# A minibinder for FeoA from Helicobacter fennelliae

The target is the ferrous iron transporter FeoA-like domain-containing protein of Helicobacter fennelliae.

Target sequence: MQTPNTKNTALITLDKCKKNHRYTIASIAIPNESLRERFISMGITKGADFTLLYTSLKNLTYSIQINCSQIALRKNEAKLINVVEKLCPNTIKSSHK

Starting binder sequence: SKLAAAQKIMNRIMKKRLKAFLNKADEEAEEEPGSGLLTRFRPKMDGKKIVFEITVYNPKYVKEAKSILKELNEAVAKELN

In silico complex, binder last:
Amino acid sequence: MQTPNTKNTALITLDKCKKNHRYTIASIAIPNESLRERFISMGITKGADFTLLYTSLKNLTYSIQINCSQIALRKNEAKLINVVEKLCPNTIKSSHK
Amino acid sequence: SKLAAAQKIMNRIMKKRLKAFLNKADEEAEEEPGSGLLTRFRPKMDGKKIVFEITVYNPKYVKEAKSILKELNEAVAKELN
């Protein structure tokens, strides 16, 4: 019987992220080059880390923080962005910043 | 650093302004693929001063985004520059 050593790293879309949690962009399923160029110009690329800051009342718009920037996008863009949560592997709390 | 201080100012202002902006955007139908909100607010150094810049791809949000930008730049000018 295999031991339960499965890392709880679910691949989800950005619209399913939890507020104030950190994520890394794993992939983006962009349907056209124009949107791809816009995402790249804003820093929305594979490997980018972000935090979800706020989800609107109707869950149709989202704000995220990438580095020092805050970016607002709609659910239709958020559904294109596959992410994995960044968990701190060795701490329940940070002792220093 | 000035960028870290500017980020704190942005976080404070955007808690109110971005929430209102996002909630207002919820009321509007999305008309084109890729013409969603897609708006970025970014602090940057301009010489020794901090300013914010925006990127706005959907023209229907330009007026509100510029209003937020003005408030951000006024705040950093008052508190940091």

All structures and binding outcomes here are computed, not measured.

## The first strand and its neighbours

Trial 1 changes the binder with E28D and T39I. E28, in the first helix, grazes target R74, and T39, in the first strand, pairs its backbone with target A72. With these changes, predicted binding gets better, and both carry forward. The contacts stay the same, though a nonpolar side chain may suit the space near target M42 and A72.

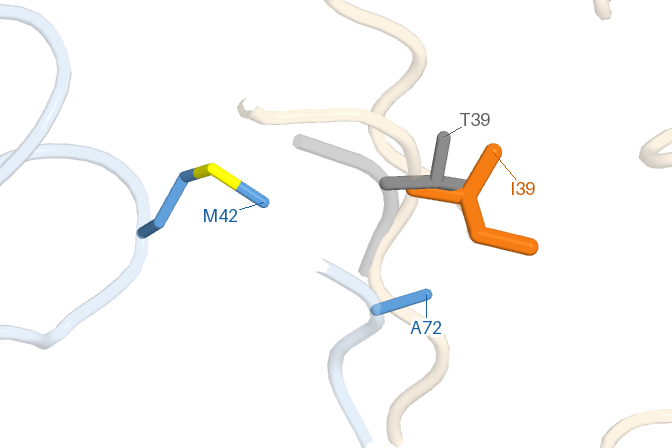
T39I beside target M42 and A72, with the old side chain gray, the new one orange and target residues blue. These views use one predicted model apiece and draw its polar contacts as dashes; the discussion ignores those that don't recur across predictions.

Trial 2 makes Q7H and L38F. Helix residue Q7 hydrogen-bonds to target Q65, and loop residue L38 pairs its backbone with target A72. The variant is predicted to perform worse than the best design so far. Both bonds survive, H7 packs on target Q65 and C68, and F38 meets target L35, R38, F39, M42, L73 and E77. The ring may be too bulky for this largely hydrophobic site.

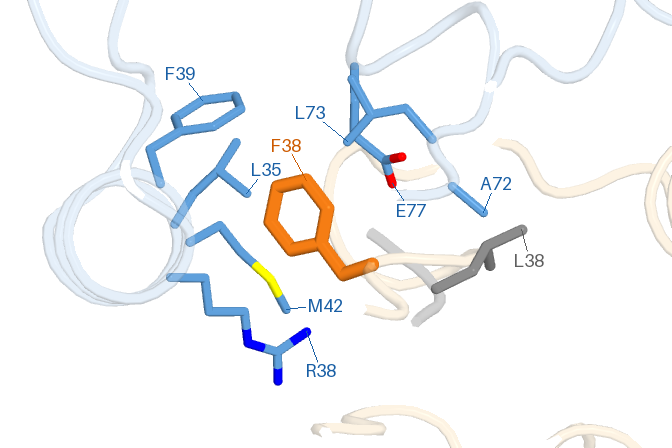
L38F among target L35, R38, F39, M42 and L73.

Trial 3 makes F21L and L37V. F21 only brushes target A72, while L37 rests on target L73. Predicted affinity stays about level, and neither change is kept. L21 has no lasting contact, while V37 touches target A72, L73 and R74 and makes a backbone hydrogen bond to E77. Losing the bond from binder Q7 to target Q65 may offset these gains.

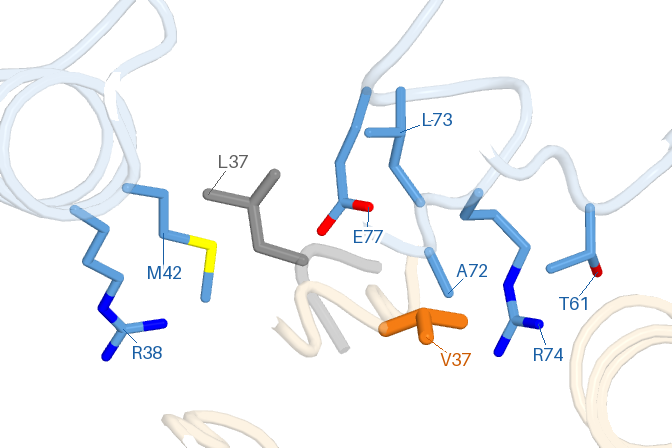
L37V near target A72, L73, R74 and E77.

Trial 4 makes S35P and R40H. S35 grazes target R74, while R40 lies across target M42, S69 and I71 and hydrogen-bonds to the S41 backbone. The variant binds far worse, by prediction. H40 keeps the packing but bonds to target S69 instead, and P35 skims target R38 and E77. Proline may constrain the loop, or a ring may fit poorly at 40.

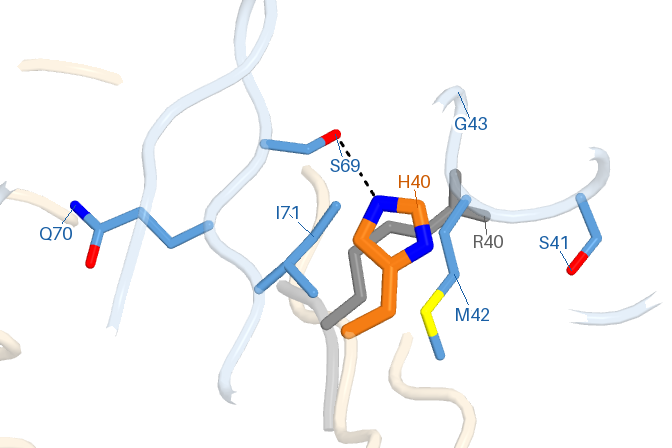
R40H near target S41, M42, S69 and I71.

Trial 5 makes L22K and R40F. L22 sits against target Y54, S56, T61, Y62 and S63, and R40 again spans target M42, S69 and I71. In predicted binding, this is a large step backward. K22 retains only target S56 and T61, and F40 packs but loses the S41 bond. Putting a charge in place of a well-packed leucine is a plausible cause, as is another ring at 40.

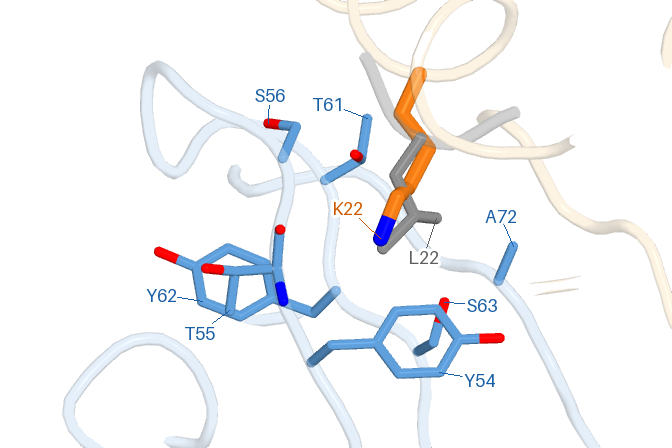
L22K near target Y54, S56, T61, Y62 and S63.

Trial 6 makes I39E and P43V. I39 pairs with the backbone of target A72, and P43 leans on target C68. Here, predicted binding gets much worse. E39 keeps the pairing and V43 gains a backbone bond to target C68, but binder Q7 and M10 lose target Q65 and Q70, respectively. A charge at 39 may be unwelcome beside a nonpolar surface.

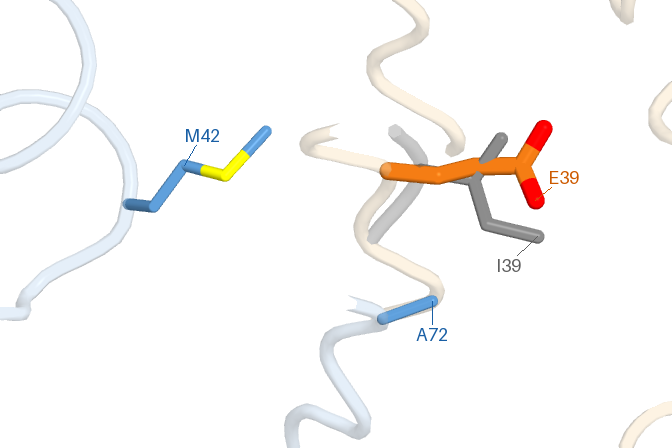
I39E beside target M42 and A72.

## Around target R74 and N76

Trial 7 makes E31H and Y61E. E31 has a backbone hydrogen bond to target N76, and Y61, in the second helix, hydrogen-bonds to target R74. The variant is expected to perform worse than the best design so far. H31 loses steady contact, while E61 forms a salt bridge with target R74. That bridge may not repay the lost bond and aromatic ring.

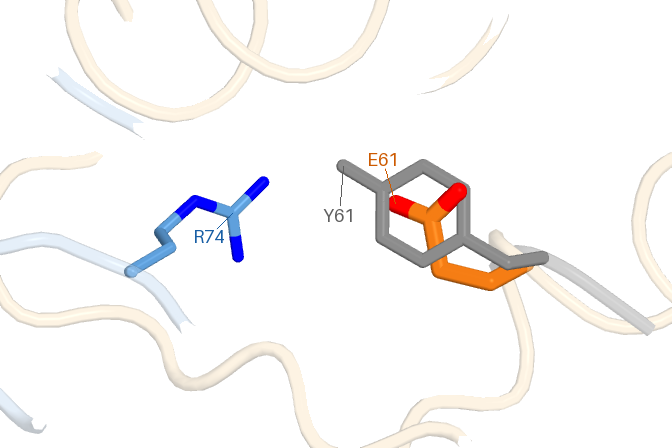
Y61E beside target R74.

Trial 8 makes L37M and Y61N. L37 contacts target L73, and Y61 bonds to target R74. Predicted affinity sinks far below the best design so far. The model cannot place the binder reliably, so contacts offer no explanation. Both replacements of Y61 accompany losses, hinting that the tyrosine matters.

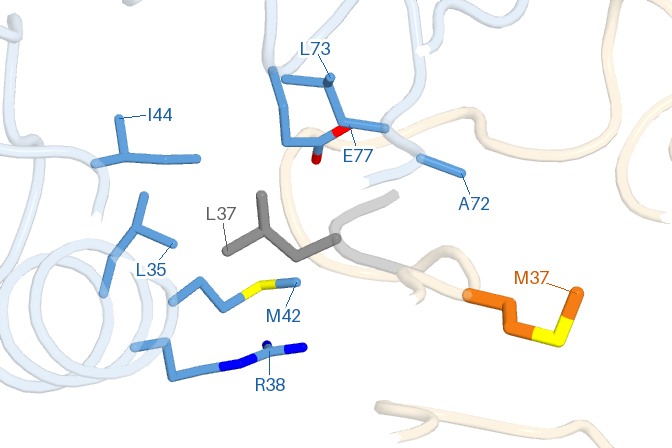
L37M, overlaid on the earlier design's pose, near target R38, M42, L73 and E77.

Trial 9 combines L37V and L38F, where the leucines touch target L73 and A72, respectively. The variant is predicted to bind far worse. F38 makes the same broad contacts as before, V37 shifts to target A72 and R74, and binder Q7 and R42 lose target Q65 and S69, respectively. Both trials with F38 fare poorly, strengthening the suspicion that it crowds the site.

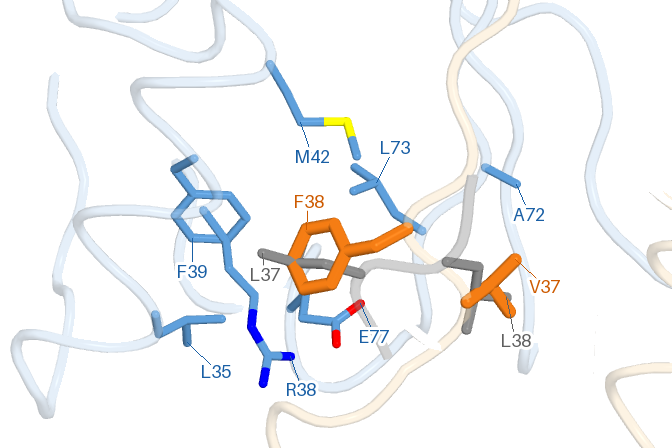
L37V and L38F near target R38, F39, M42, A72 and L73.

## The long helix and the following loop

Trial 10 makes M14L and D26T. M14 packs on target Q70, while D26 hydrogen-bonds to target S56, K58 and T61 and touches L60. In predicted binding, this is neither a clear gain nor a loss, and it is set aside. L14 keeps target Q70 and adds a backbone bond to Y54, but T26 loses all steady contact. New bonds, including binder N11 to target Q65, may compensate.

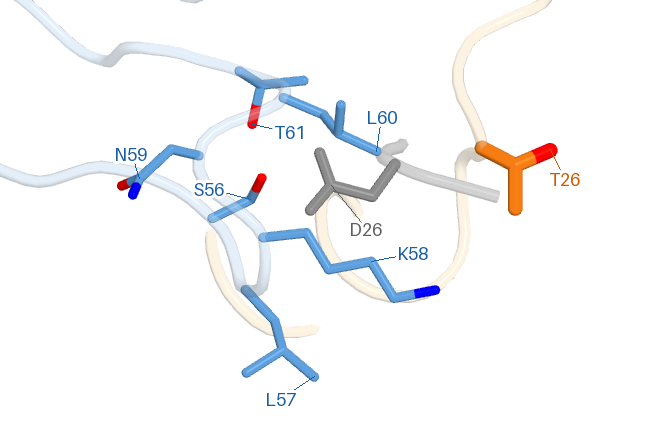
D26T beside the target loop from S56 to T61.

Trial 11 makes N11D and E32W. N11 hydrogen-bonds to target Q70, and E32 lightly touches target N76. Predicted binding stays roughly where it was, and neither change is kept. D11 preserves the bond and W32 finds no stable partner, so the interface seems little affected.

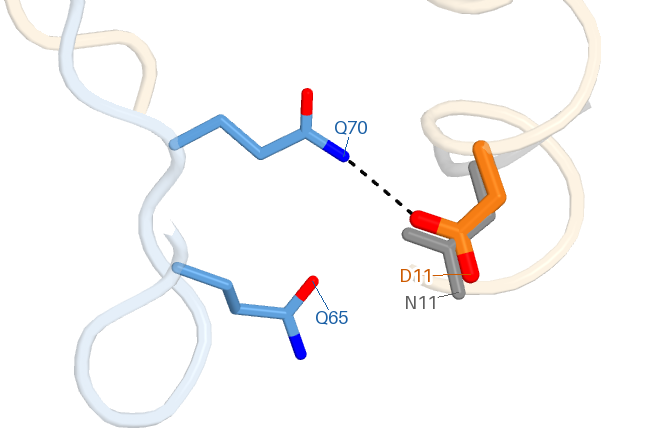
N11D near target Q65 and Q70.

Trial 12 makes E31Q and I39K. E31 and I39 make backbone hydrogen bonds to target N76 and A72, respectively. The variant is predicted to perform far worse than the best design so far, and no dependable binding pose emerges. Either charge at 39 has now accompanied a large loss, suggesting a nonpolar preference, though neither was tried alone.

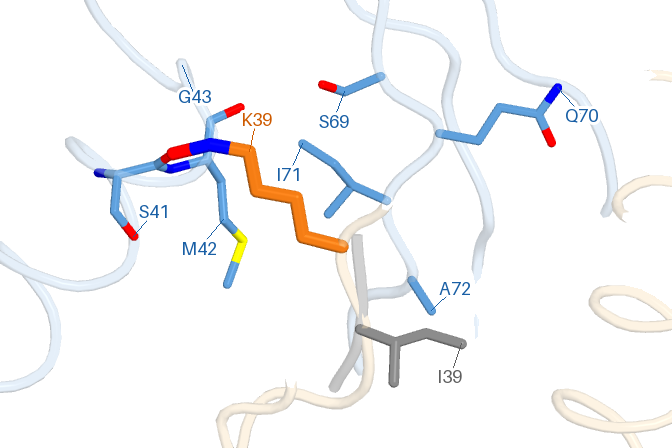
I39K near target M42, I71 and A72.

Trial 13 makes D26E and G34D. D26 grips the target loop from S56 to T61, and G34 has a backbone hydrogen bond to target R38. Predicted affinity rises above the best design so far, and both changes carry forward. E26 bonds to target S56 and the backbones of L57 through L60, while D34 and binder P33 make backbone bonds to target N76. Glutamate's longer reach may help, as may the new loop contacts.

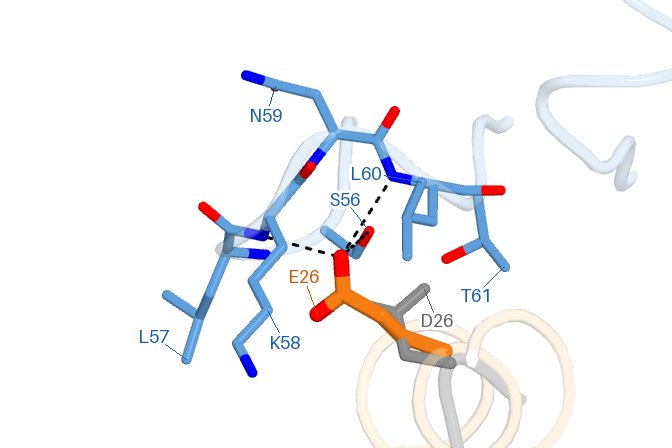
D26E beside the target loop from S56 to T61.

## The strands and the surface around target M42

Trial 14 makes N11Q and F41V. N11 hydrogen-bonds to target Q70, and F41 pairs with that residue's backbone. The variant binds worse, according to the prediction. V41 keeps the pairing, but Q11 loses its bond and binder Q7 releases the target N67 backbone. Glutamine may be too long where asparagine and aspartate both fit, or valine may support the binder's fold less well.

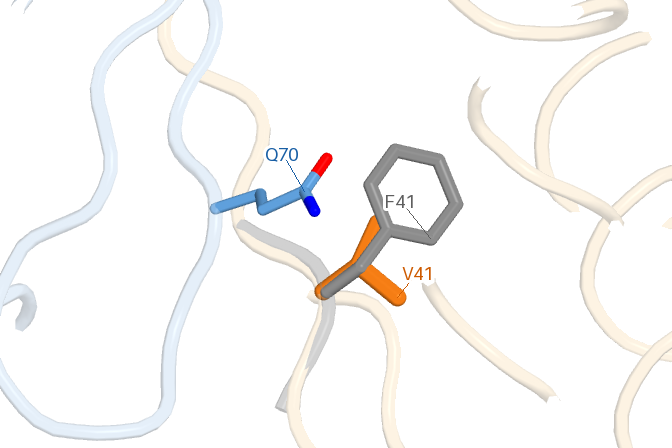
F41V beside target Q70.

Trial 15 makes E26S and L38I. E26 holds the target loop from S56 to L60, and L38 nestles against target R38, F39, M42, L73 and E77. In predicted binding, this is a major step backward. S26 keeps only target S56, and I38 loses target L73. Since a short side chain at 26 was tolerated in trial 10, isoleucine's different branching may share the blame.

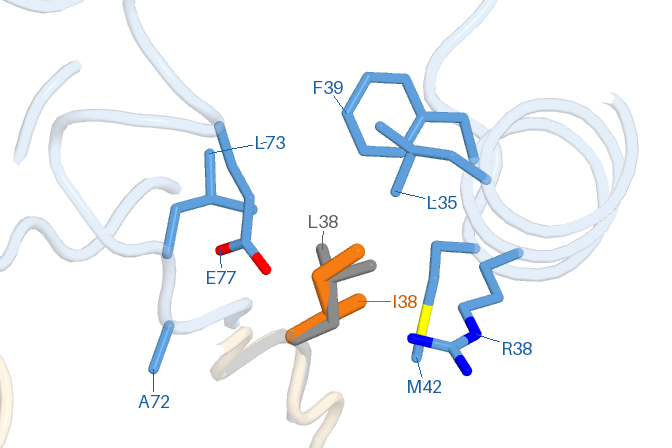
L38I among target R38, F39, M42, L73 and E77.

Trial 16 makes S35E and R40M. S35 now hydrogen-bonds to target R74 and N76, and R40 packs on target M42, S69 and I71 while bonding to S41. Predicted binding stays about the same, and the pair is not kept. E35 gives up target N76 but forms a salt bridge with R74, and M40 keeps the packing without the bond. A long, flexible chain may matter more at 40 than charge.

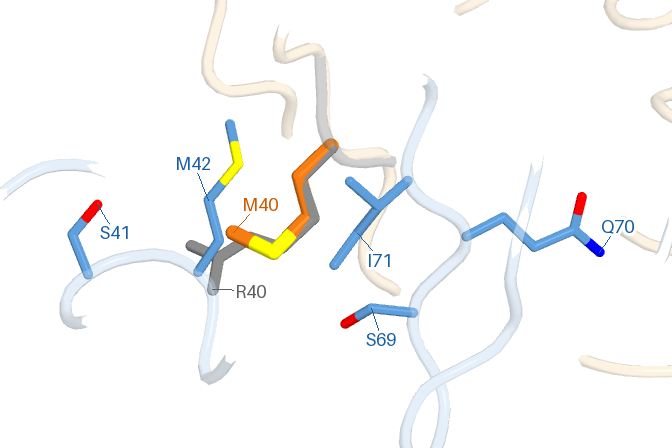
R40M near target S41, M42, S69 and I71.

Trial 17 makes F21L and T55I. F21 has no lasting target contact, and T55, in the second strand, touches target M42. The variant is predicted to outperform the best design so far, and both changes are kept. L21 still makes no steady contact, while I55 covers target S41 and M42 and binder L22 reaches target A72. More hydrophobic cover around M42 is a plausible reason, though T55I is not tested alone.

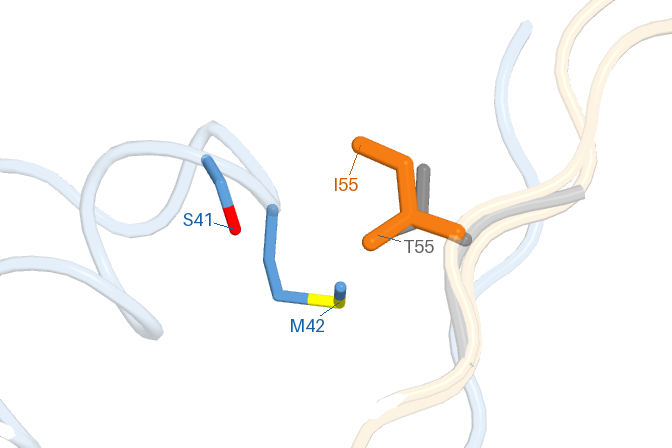
T55I beside target S41 and M42.

## What the target wants

The best design overall comes from trial 17 and carries F21L, D26E, E28D, G34D, T39I and T55I. It is predicted to bind far better than the start, with a confidently modelled interface.

Final binder sequence: SKLAAAQKIMNRIMKKRLKALLNKAEEDAEEEPDSGLLIRFRPKMDGKKIVFEIIVYNPKYVKEAKSILKELNEAVAKELN

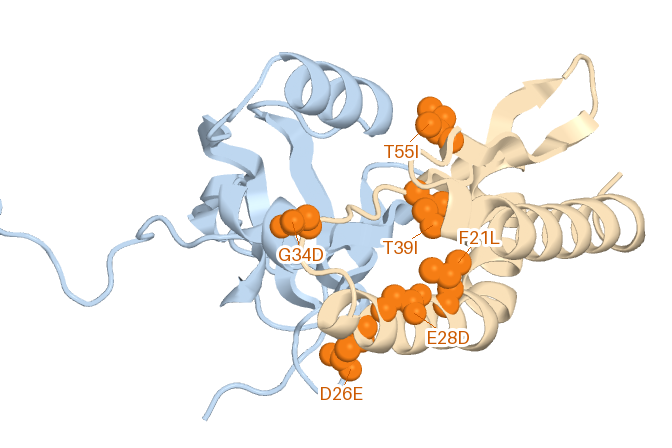
The final complex, with the target pale blue, the binder pale orange and side chains that differ from the start as orange spheres.

The predictions favor a binder strand whose backbone, from 38 to 41, pairs with target A72 and Q70. Around target M42, they favor leucine at binder 38, isoleucine at 39 and 55, and a long, flexible arginine or methionine at 40, with binder Y57 also packing there.

Along the helix, they favor leucine at 22 against target Y54, T61 and Y62, glutamate at 26 for the loop from target S56 to L60, and asparagine or aspartate at 11 for target Q70. Near target R74, they favor retaining binder L37 and Y61.

Every trial changes two residues, so individual preferences remain inferences. With that caution, the predictions argue against charges at binder 22 or 39, rings at 38 or 40, isoleucine at 38 and proline at 35. Neither new salt bridge to target R74 comes with a predicted gain.